Interviewer: The target is the archaeal cell division protein SepF: MDLDLSDYEEVVENEPAEMYIRIAELNNLNDIPDLKKEIYNGNMLLVDISLIKQDKFNLDRAIKELKQVVEDTHGDIAGIGEDQIILAPMGVRINRSKIIGAKK

The starting minibinder is: MKEKIVTDTVEYEGKEYEVTAILRKNDKGDIEIRLKSKDKSFRKLLKDKKVAEAVVAQLFINNDDLFKLFN

Here is the predicted structure of the unmutated complex.
Amino acid sequence: MDLDLSDYEEVVENEPAEMYIRIAELNNLNDIPDLKKEIYNGNMLLVDISLIKQDKFNLDRAIKELKQVVEDTHGDIAGIGEDQIILAPMGVRINRSKIIGAKK
Amino acid sequence: MKEKIVTDTVEYEGKEYEVTAILRKNDKGDIEIRLKSKDKSFRKLLKDKKVAEAVVAQLFINNDDLFKLFN
């Protein structure tokens, strides 16, 4: 007796998928525990690394730690442009087909 | 409350889909995203949060200036 199923399907098909990304900064190694907490909680992060890039030693250490976090959680990590990274939570794989974007 | 609208092609599981994302920075400083697609089968896929997250990640990689628009 559900004569209006076509109307219901039309509404469901047109509803946008909703989600959010948390914006964060990685300025020094002391920021890493909060980033790890967000990933373990299942959040996706867009992280500004512009300030820590000036300190290559600490940047390398931070990235190594974050790579371990995403491996432990079965997430992913990728660079965005020059000054950002994205951290994906469990079960999300980042397609990098345009990461070599030939920009000169 | 500024919204940014991006339409782009993404690849998921070997297939290309056109997707429109409507992005807004909320009161907490997070980016809220609404994803729309004309492809019915892709809209069903997007209801899975992990699929939606993978698609959004690709959108930011493809459009590396999107982050700066919310600064």
């Amino acid at each position: 007796m559900d004569l209006d199923l076509s109307d219901y399907e039309e509404v469901v098909e047109n509803e946008p998928a909703e989600m959010y990304i948390r914006i964060a900064e990685l300025n020094n190694l002391n920021d890493i525990p909060d980033l790890k907490k967000e990933i373990y909680n299942g959040n996706m992060l867009l992280v500004d690394i512009s300030l820590i890039k000036q300190d290559k030693f600490n940047l390398d250490r931070a990235i190594k730690e974050l790579k371990q976090v995403v491996e432990d959680t079965h997430g992913d990590i990728a660079g965005i442009g020059e000054d950002q990274i994205i951290l994906a939570p469990m079960g999300v794989r980042i397609n990098r087909s345009k990461i070599i974007g030939a920009k000169k | 409350m500024k919204e940014k609208i991006v339409t782009d092609t993404v690849e998921y599981e070997g297939k290309e889909y056109e997707v429109t994302a409507i992005l807004r920075k909320n009161d907490k400083g997070d980016i809220e995203i609404r994803l729309k697609s004309k492809d019915k089968s892709f809209r069903k896929l997007l209801k899975d949060k992990k699929v939606a997250e993978a698609v959004v990640a690709q959108l930011f990689i493809n459009n590396d200036d999107l982050f700066k628009l919310f600064n």

Designer: All structures and binding outcomes here are computed predictions, not laboratory measurements.

Interviewer: The first trial is A52V+D64P. Binder Ala52 grazes target Met19, and binder Asp64 rests against target Gly81. Where does this variant stand against the start?

Designer: About level in predicted binding, so the start remains the current lead. Val52 meets target Ala17 and Met19, while Pro64 only skims target Ile80 and Gly81. Contacts lost with target Pro89 and Val92 may offset any gain.

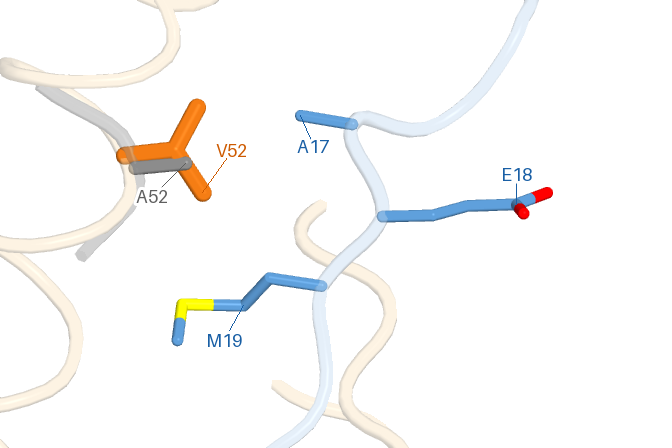
A52V beside target Ala17, Glu18 and Met19, with the old side chain gray, the new one orange and target residues blue. These views use one predicted model apiece and draw its polar contacts as dashes; some don't hold up in repeat predictions, and the text doesn't count them.

Interviewer: Does R43K+I61L make a stronger partner? Binder Arg43 brushes target Asn14, and binder Ile61 lies loosely by target Ile80, Ile94 and their neighbors.

Designer: No, an equivalent one is predicted, and neither replacement is kept. Leu61 settles against target Ile94 and Arg96, with no evident benefit, and Lys43 makes no lasting contact.

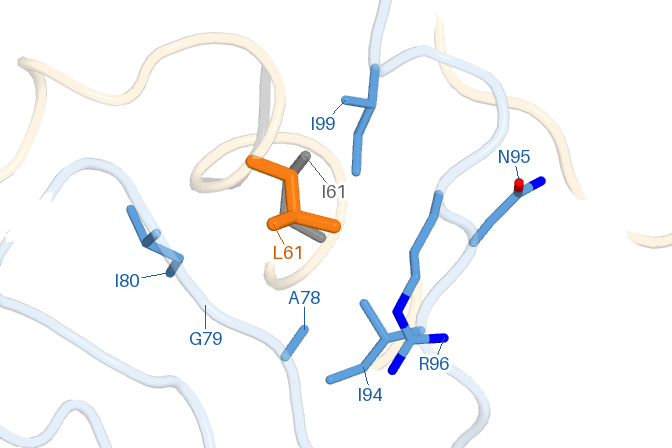
I61L near target Ile80, Ile94 and Arg96.

Interviewer: Is E32V+F60W likely to reinforce the interaction? Binder Glu32 grazes target Met19 and Tyr20, and binder Phe60 sits on target Ile21 and Leu46.

Designer: No, it is predicted to undermine it, so the pair is dropped. Val32 meets target Glu18 and Tyr20, and Trp60 adds target Ile80, but contacts with target Pro16 and Asp48 disappear. The larger ring may fit less well, though either replacement could be responsible.

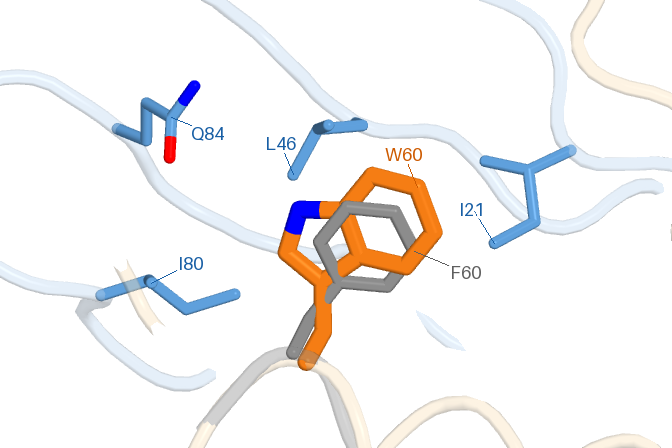
F60W with target Ile21, Leu46, Ile80 and Gln84.

Interviewer: Which way does I33V+F60M push binding? Binder Ile33 pairs backbones with target Met19, and its side chain touches Met19 and Ile21. Binder Phe60 covers target Ile21 and Leu46.

Designer: Predicted binding stays put, as does the current lead. Val33 keeps the backbone bond but loses the packing against target Met19. Met60 retains both partners and adds target Ile86, suggesting that a flexible hydrophobic chain can stand in for the ring.

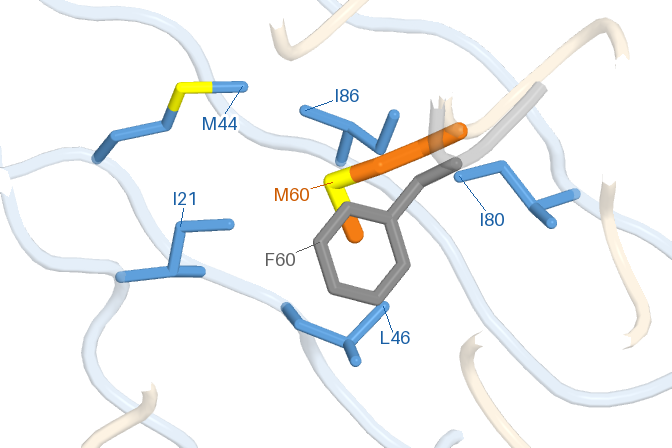
F60M among target Ile21, Leu46 and Ile86.

Interviewer: Where does F67Y+F70L stand? In the binder's third helix, Phe67 touches target Leu46, Asp48 and Gln84, while Phe70 has no stable partner.

Designer: Ahead in predicted binding, and it becomes the current lead. Tyr67 lies against target Ile23, Leu46 and Gln84. A ring with a hydroxyl plausibly suits this partly polar patch. Leu70 stays off the target, but could contribute indirectly.

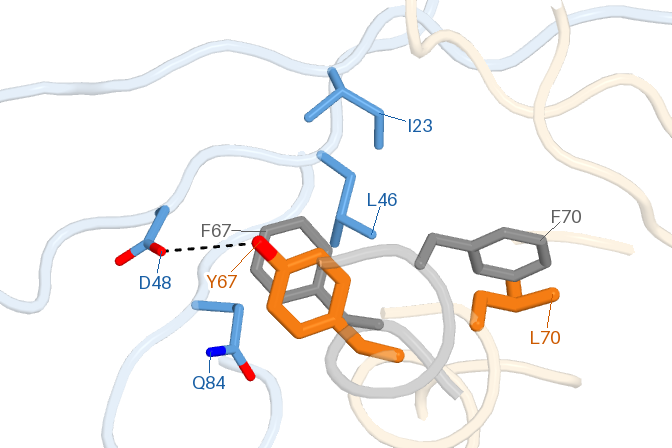
F67Y+F70L with target Ile23, Leu46, Asp48 and Gln84.

Interviewer: Does I31A+I33W+A57Y+Y67N give a stronger partner? Binder Ile31 and Ile33 pair with target Ile21 and Met19, binder Ala57 touches target Ile94, and Tyr67 occupies the patch just described.

Designer: No, a far weaker one is predicted, and it is discarded. The backbone pairing survives, but the binder shifts. Ala31 and Asn67 both lose target Ile23, although Asn67 hydrogen-bonds to target Gln84. Tyr57 reaches target Met44, Asp76 and Ile86, among others, and its bulk may displace the second helix.

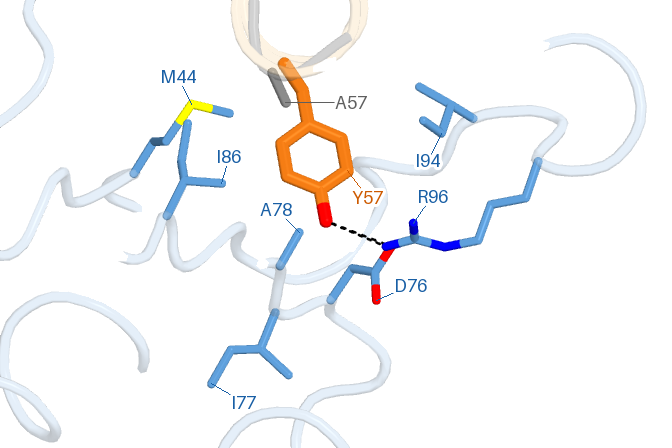
A57Y among target Met44, Asp76, Ile86 and Ile94.

Interviewer: Is I33V+K36F likely to reinforce binding? On the binder's third strand, Ile33 touches target Met19 and Ile21, and Lys36 touches target Pro16.

Designer: Yes, the prediction is reinforced binding, and both join the current lead. Val33 keeps just its backbone bond to target Met19, Phe36 lies on target Pro16, and binder Tyr67 gains target Asp48. Aromatic rings often suit proline, but neither replacement is tested alone.

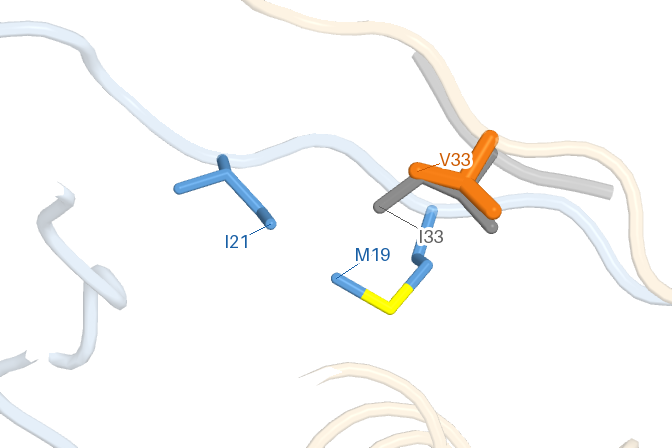
I33V beside target Met19 and Ile21.

Interviewer: Which way does D30I+E53M+L59I+D64P push binding? Binder Asp30 forms a salt bridge with target Arg22, and Glu53 sits among target Met19, Met44, Pro89 and Val92. Binder Leu59 has no regular partner, and Asp64 touches target Gly81.

Designer: Upward in the prediction, so all four enter the current lead. The binder shifts, with Ile30 on target Tyr20, Pro64 on target Ile80, and Ile59 still off the interface. Binder Val33 gains a backbone bond to target Glu18, while binder Leu35 and Phe36 release target Ala17 and Pro16. Met53 keeps glutamate's hydrophobic neighbors and probably suits them better for being uncharged, though the credit belongs to the set.

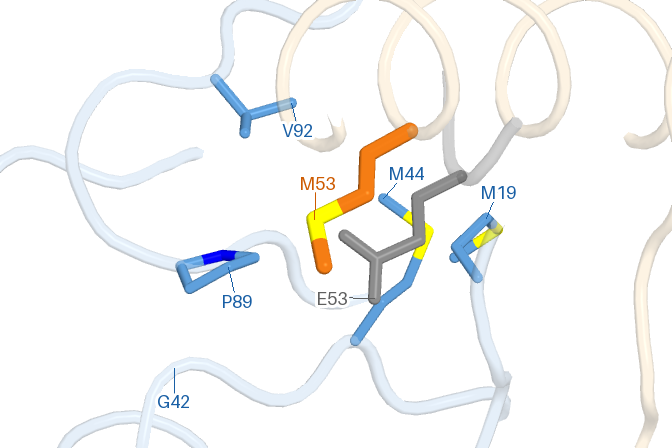
E53M among target Met19, Met44, Pro89 and Val92.

Interviewer: Where does M53K+A57K stand? Binder Met53 fills that hydrophobic site, and Ala57 rests on target Ile94.

Designer: Far behind in predicted binding, so it is rejected. The binder moves, with Lys53 hydrogen-bonding to the target backbone at Gly42 and Pro89, and Lys57 forming a salt bridge with target Asp76. Those bonds probably cannot repay the cost of putting charges against a hydrophobic surface.

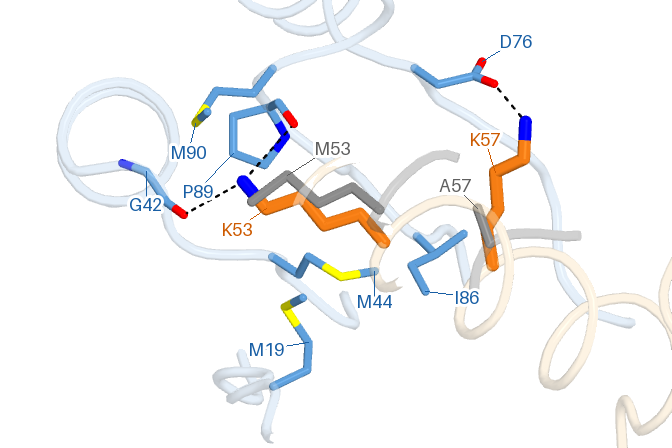
M53K+A57K with target Gly42, Met44, Asp76 and Pro89.

Interviewer: Does R43S+A52P+A57V+Q58V make a stronger partner? Binder Arg43 has no persistent contact, Ala52 grazes target Met19, and Ala57 and Gln58 touch target Ile94 and Asn95, respectively.

Designer: No, the modelled partner is much weaker and is set aside. Pro52 meets target Met19, Val57 adds target Ile86, and Val58 only skims the target. Binder Lys50 loses its hydrogen bond to target Met90. Proline and valine both favor helices less than alanine does, so the second helix may suffer.

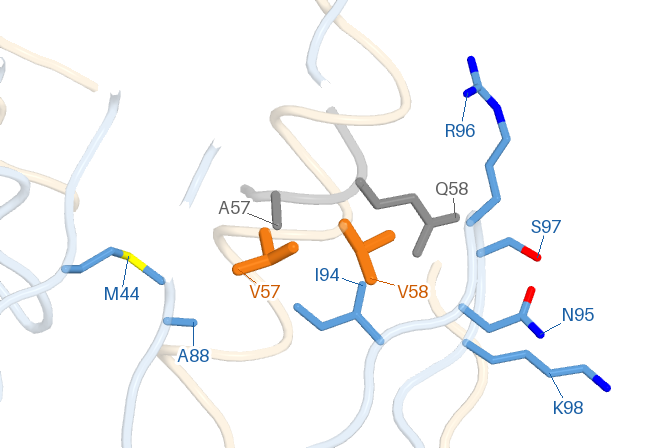
A57V+Q58V near target Met44, Ile94 and Asn95.

Interviewer: Is K25I+K50E likely to reinforce the interaction? Binder Lys25 touches target Ile23. Binder Lys50 bonds to the target's Met90 backbone and lies along Gly91 and Val92.

Designer: No, it is expected to leave it as is, and neither is kept. Ile25 holds target Ile23, and Glu50 keeps the packing without the hydrogen bond. A new backbone bond between binder Gly29 and target Ile23 may compensate.

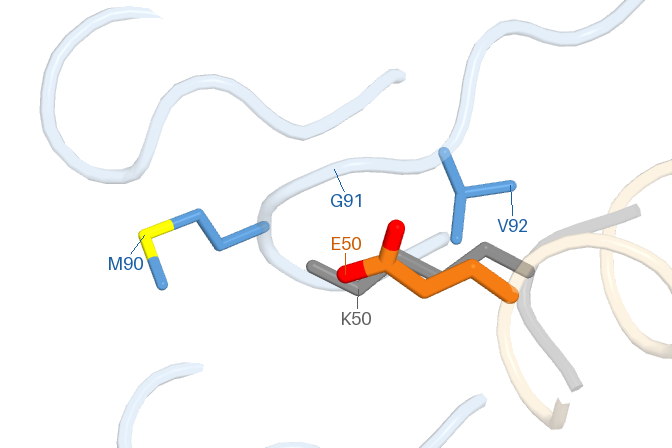
K50E beside target Met90, Gly91 and Val92.

Interviewer: Which way does E32D+Y67R push binding? Binder Glu32 touches target Tyr20. Binder Tyr67 contacts target Leu46 and Gln84 and now hydrogen-bonds to target Asp48.

Designer: Neither way in the prediction, so the current lead stands. Asp32 makes only faint contact, while Arg67 lies across target Ile23, Leu46 and Gln84. Its long chain may supply much of the ring's packing.

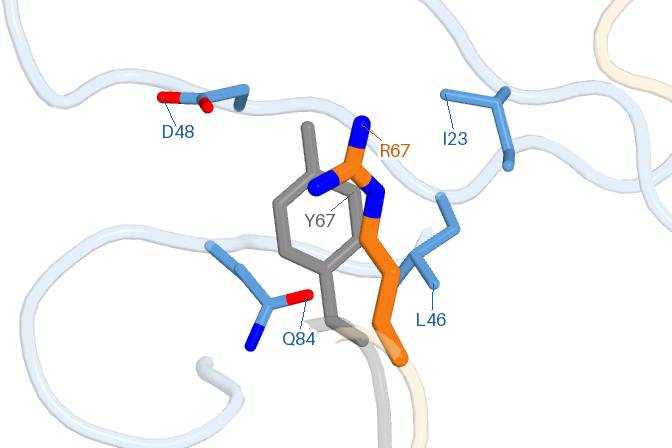
Y67R with target Ile23, Leu46, Asp48 and Gln84.

Interviewer: Where does A57I+Y67F stand? Binder Ala57 touches target Ile94, and Tyr67 has that bond to target Asp48.

Designer: Far behind in computed binding, and it is dropped. Ile57 trades target Ile94 for Met44, and binder Val56 loses target Ile21. Phe67 still packs but cannot make the hydrogen bond. Since the arginine variant holds level without that bond, crowding at 57 is the likelier cause.

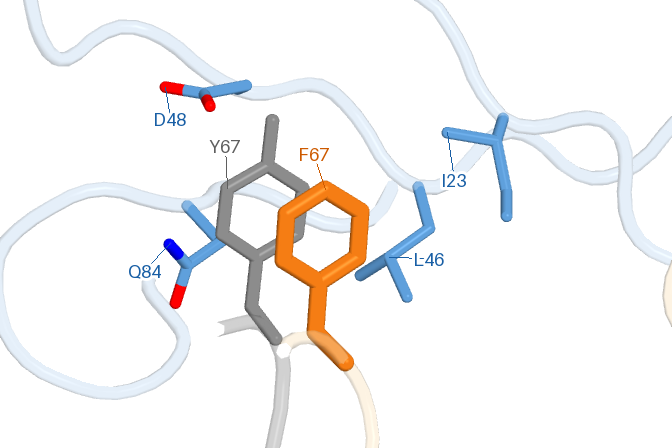
Y67F beside target Ile23, Leu46, Asp48 and Gln84.

Interviewer: Does I31Y+Y67N give a stronger partner? Binder Ile31 pairs with target Ile21 and touches it and Ile23. Binder Tyr67 covers target Leu46, Asp48 and Gln84.

Designer: No, a comparable one is predicted, so nothing changes. Tyr31 retains the backbone bond and target Ile23, while Asn67 touches target Leu46 and bonds to Gln84. This suggests Y67N is not the main problem in the earlier set containing A57Y.

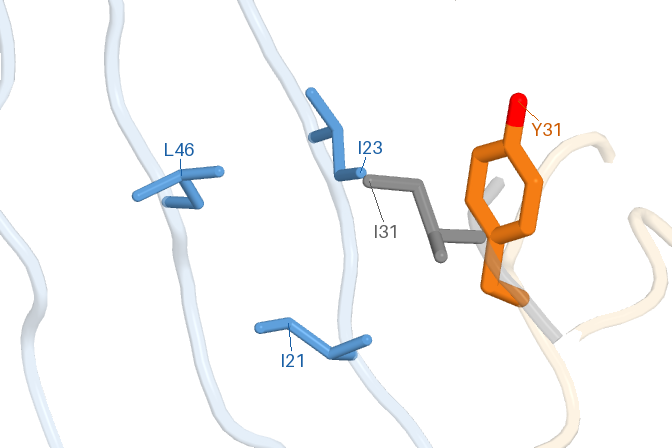
I31Y near target Ile21, Ile23 and Leu46.

Interviewer: Is L35I+K47F likely to reinforce binding? Binder Leu35 and Lys47 both just brush target Glu18.

Designer: No, predicted binding is much the same, and neither is adopted. Ile35 pairs backbones with target Ala17, and Phe47 meets target Pro16 and Ala17. Binder Val33 loses its bond to target Glu18, so the strand seems to exchange one attachment for another.

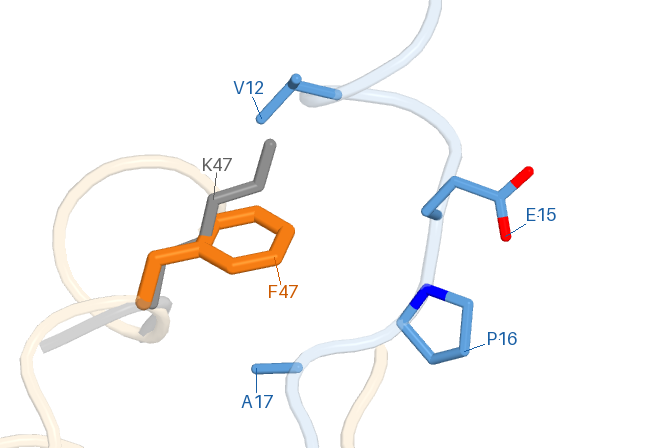
K47F near target Glu15, Pro16 and Ala17, with the old binder overlaid on the new pose.

Interviewer: Which way does R24W+K50E+A52I+F60A push binding? Binder Arg24 has no lasting contact, Lys50 holds the target's Met90 loop, and Ala52 grazes target Met19. Binder Phe60 covers target Ile21, Leu46 and Ile80.

Designer: Steeply downward in the prediction, so the set is discarded. The binder shifts, Ile52 meets target Ala17 and Met19, and Ala60 scarcely reaches the target. Because K50E is tolerated in another pairing, losing the large hydrophobic side chain at 60 is the leading suspect.

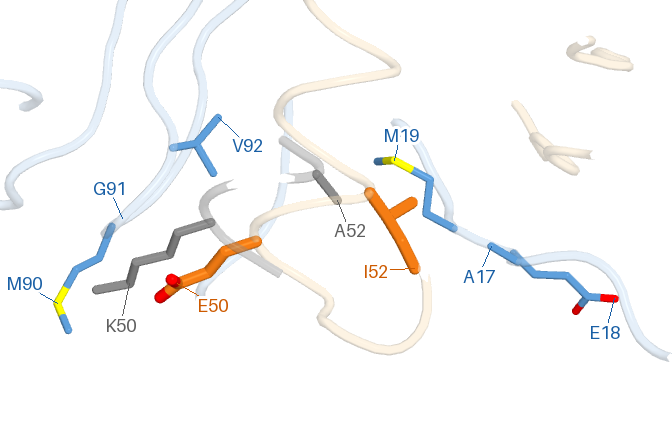
K50E+A52I with target Ala17, Met19, Met90 and Gly91.

Interviewer: Where does K25M+P64R stand? Binder Lys25 touches target Ile23, and Pro64 touches target Ile80.

Designer: Level in predicted binding, leaving the current lead in place. Met25 keeps target Ile23, and Arg64 lies against target Gly81. Proline therefore seems dispensable here.

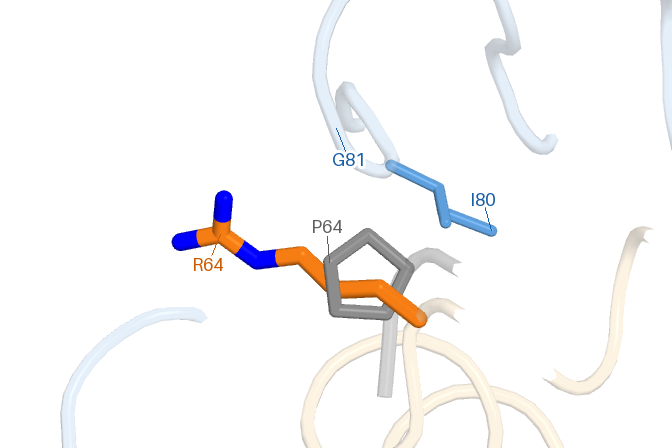
P64R beside target Ile80 and Gly81.

Interviewer: Does K25W+L46Y+A54Y+A57I make a stronger partner? Binder Lys25 and Ala57 touch target Ile23 and Ile94, respectively. Binder Leu46 skims target Glu18, and Ala54 skims target Val92 and Arg93.

Designer: No, a far weaker one is predicted, and it is rejected. Trp25 leaves target Ile23, Tyr54 bonds to target Asn95, and Ile57 presses into target Met44, Ile86, Ala88 and Ile94. As in the other A57I variant, binder Lys50 loses its bond to target Met90 and binder Val56 loses target Ile21, again suggesting crowding.

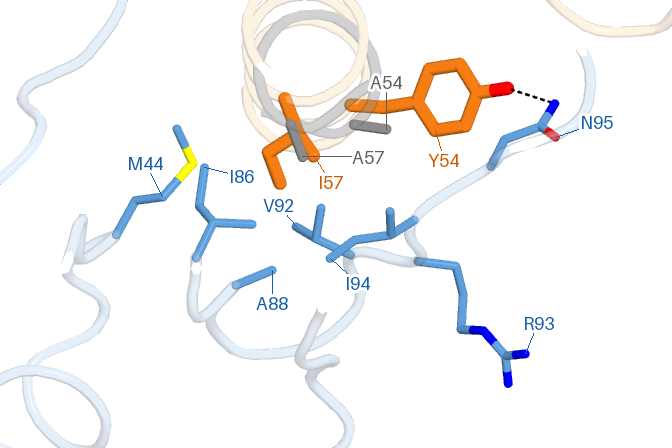
A54Y+A57I among target Met44, Ile86, Ile94 and Asn95.

Interviewer: Which design is best overall?

Designer: The one carrying D30I+I33V+K36F+E53M+L59I+D64P+F67Y+F70L. Its predicted binding is far better than the start's, and its interface is modelled with confidence.

Its sequence is: MKEKIVTDTVEYEGKEYEVTAILRKNDKGIIEVRLFSKDKSFRKLLKDKKVAMAVVAQIFINNPDLYKLLN

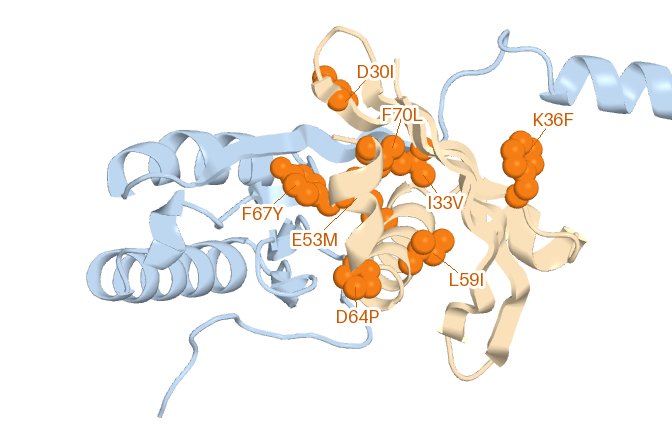
The final complex, with the target pale blue, the binder pale orange and side chains that differ from the start as orange spheres.

Interviewer: What does SepF want from a binder?

Designer: The predictions favor a strand that pairs through binder positions 31 and 33 with the target backbone at Glu18, Met19 and Ile21, beside a helix covering the hydrophobic surface. On that helix, they favor methionine at 53 against target Met19, Met44, Pro89 and Val92, valine at 56, a small alanine at 57 against target Ile94, and a sizeable hydrophobic residue such as phenylalanine at 60 against target Ile21, Leu46 and Ile80. Tyrosine suits binder position 67, near target Leu46, Asp48 and Gln84, although that position tolerates alternatives, as do 25 and 64.

The predictions argue against charge at 53, cutting 60 down to alanine, and above all enlarging 57. Every variant with a larger residue there fares far worse, though each also carries other replacements.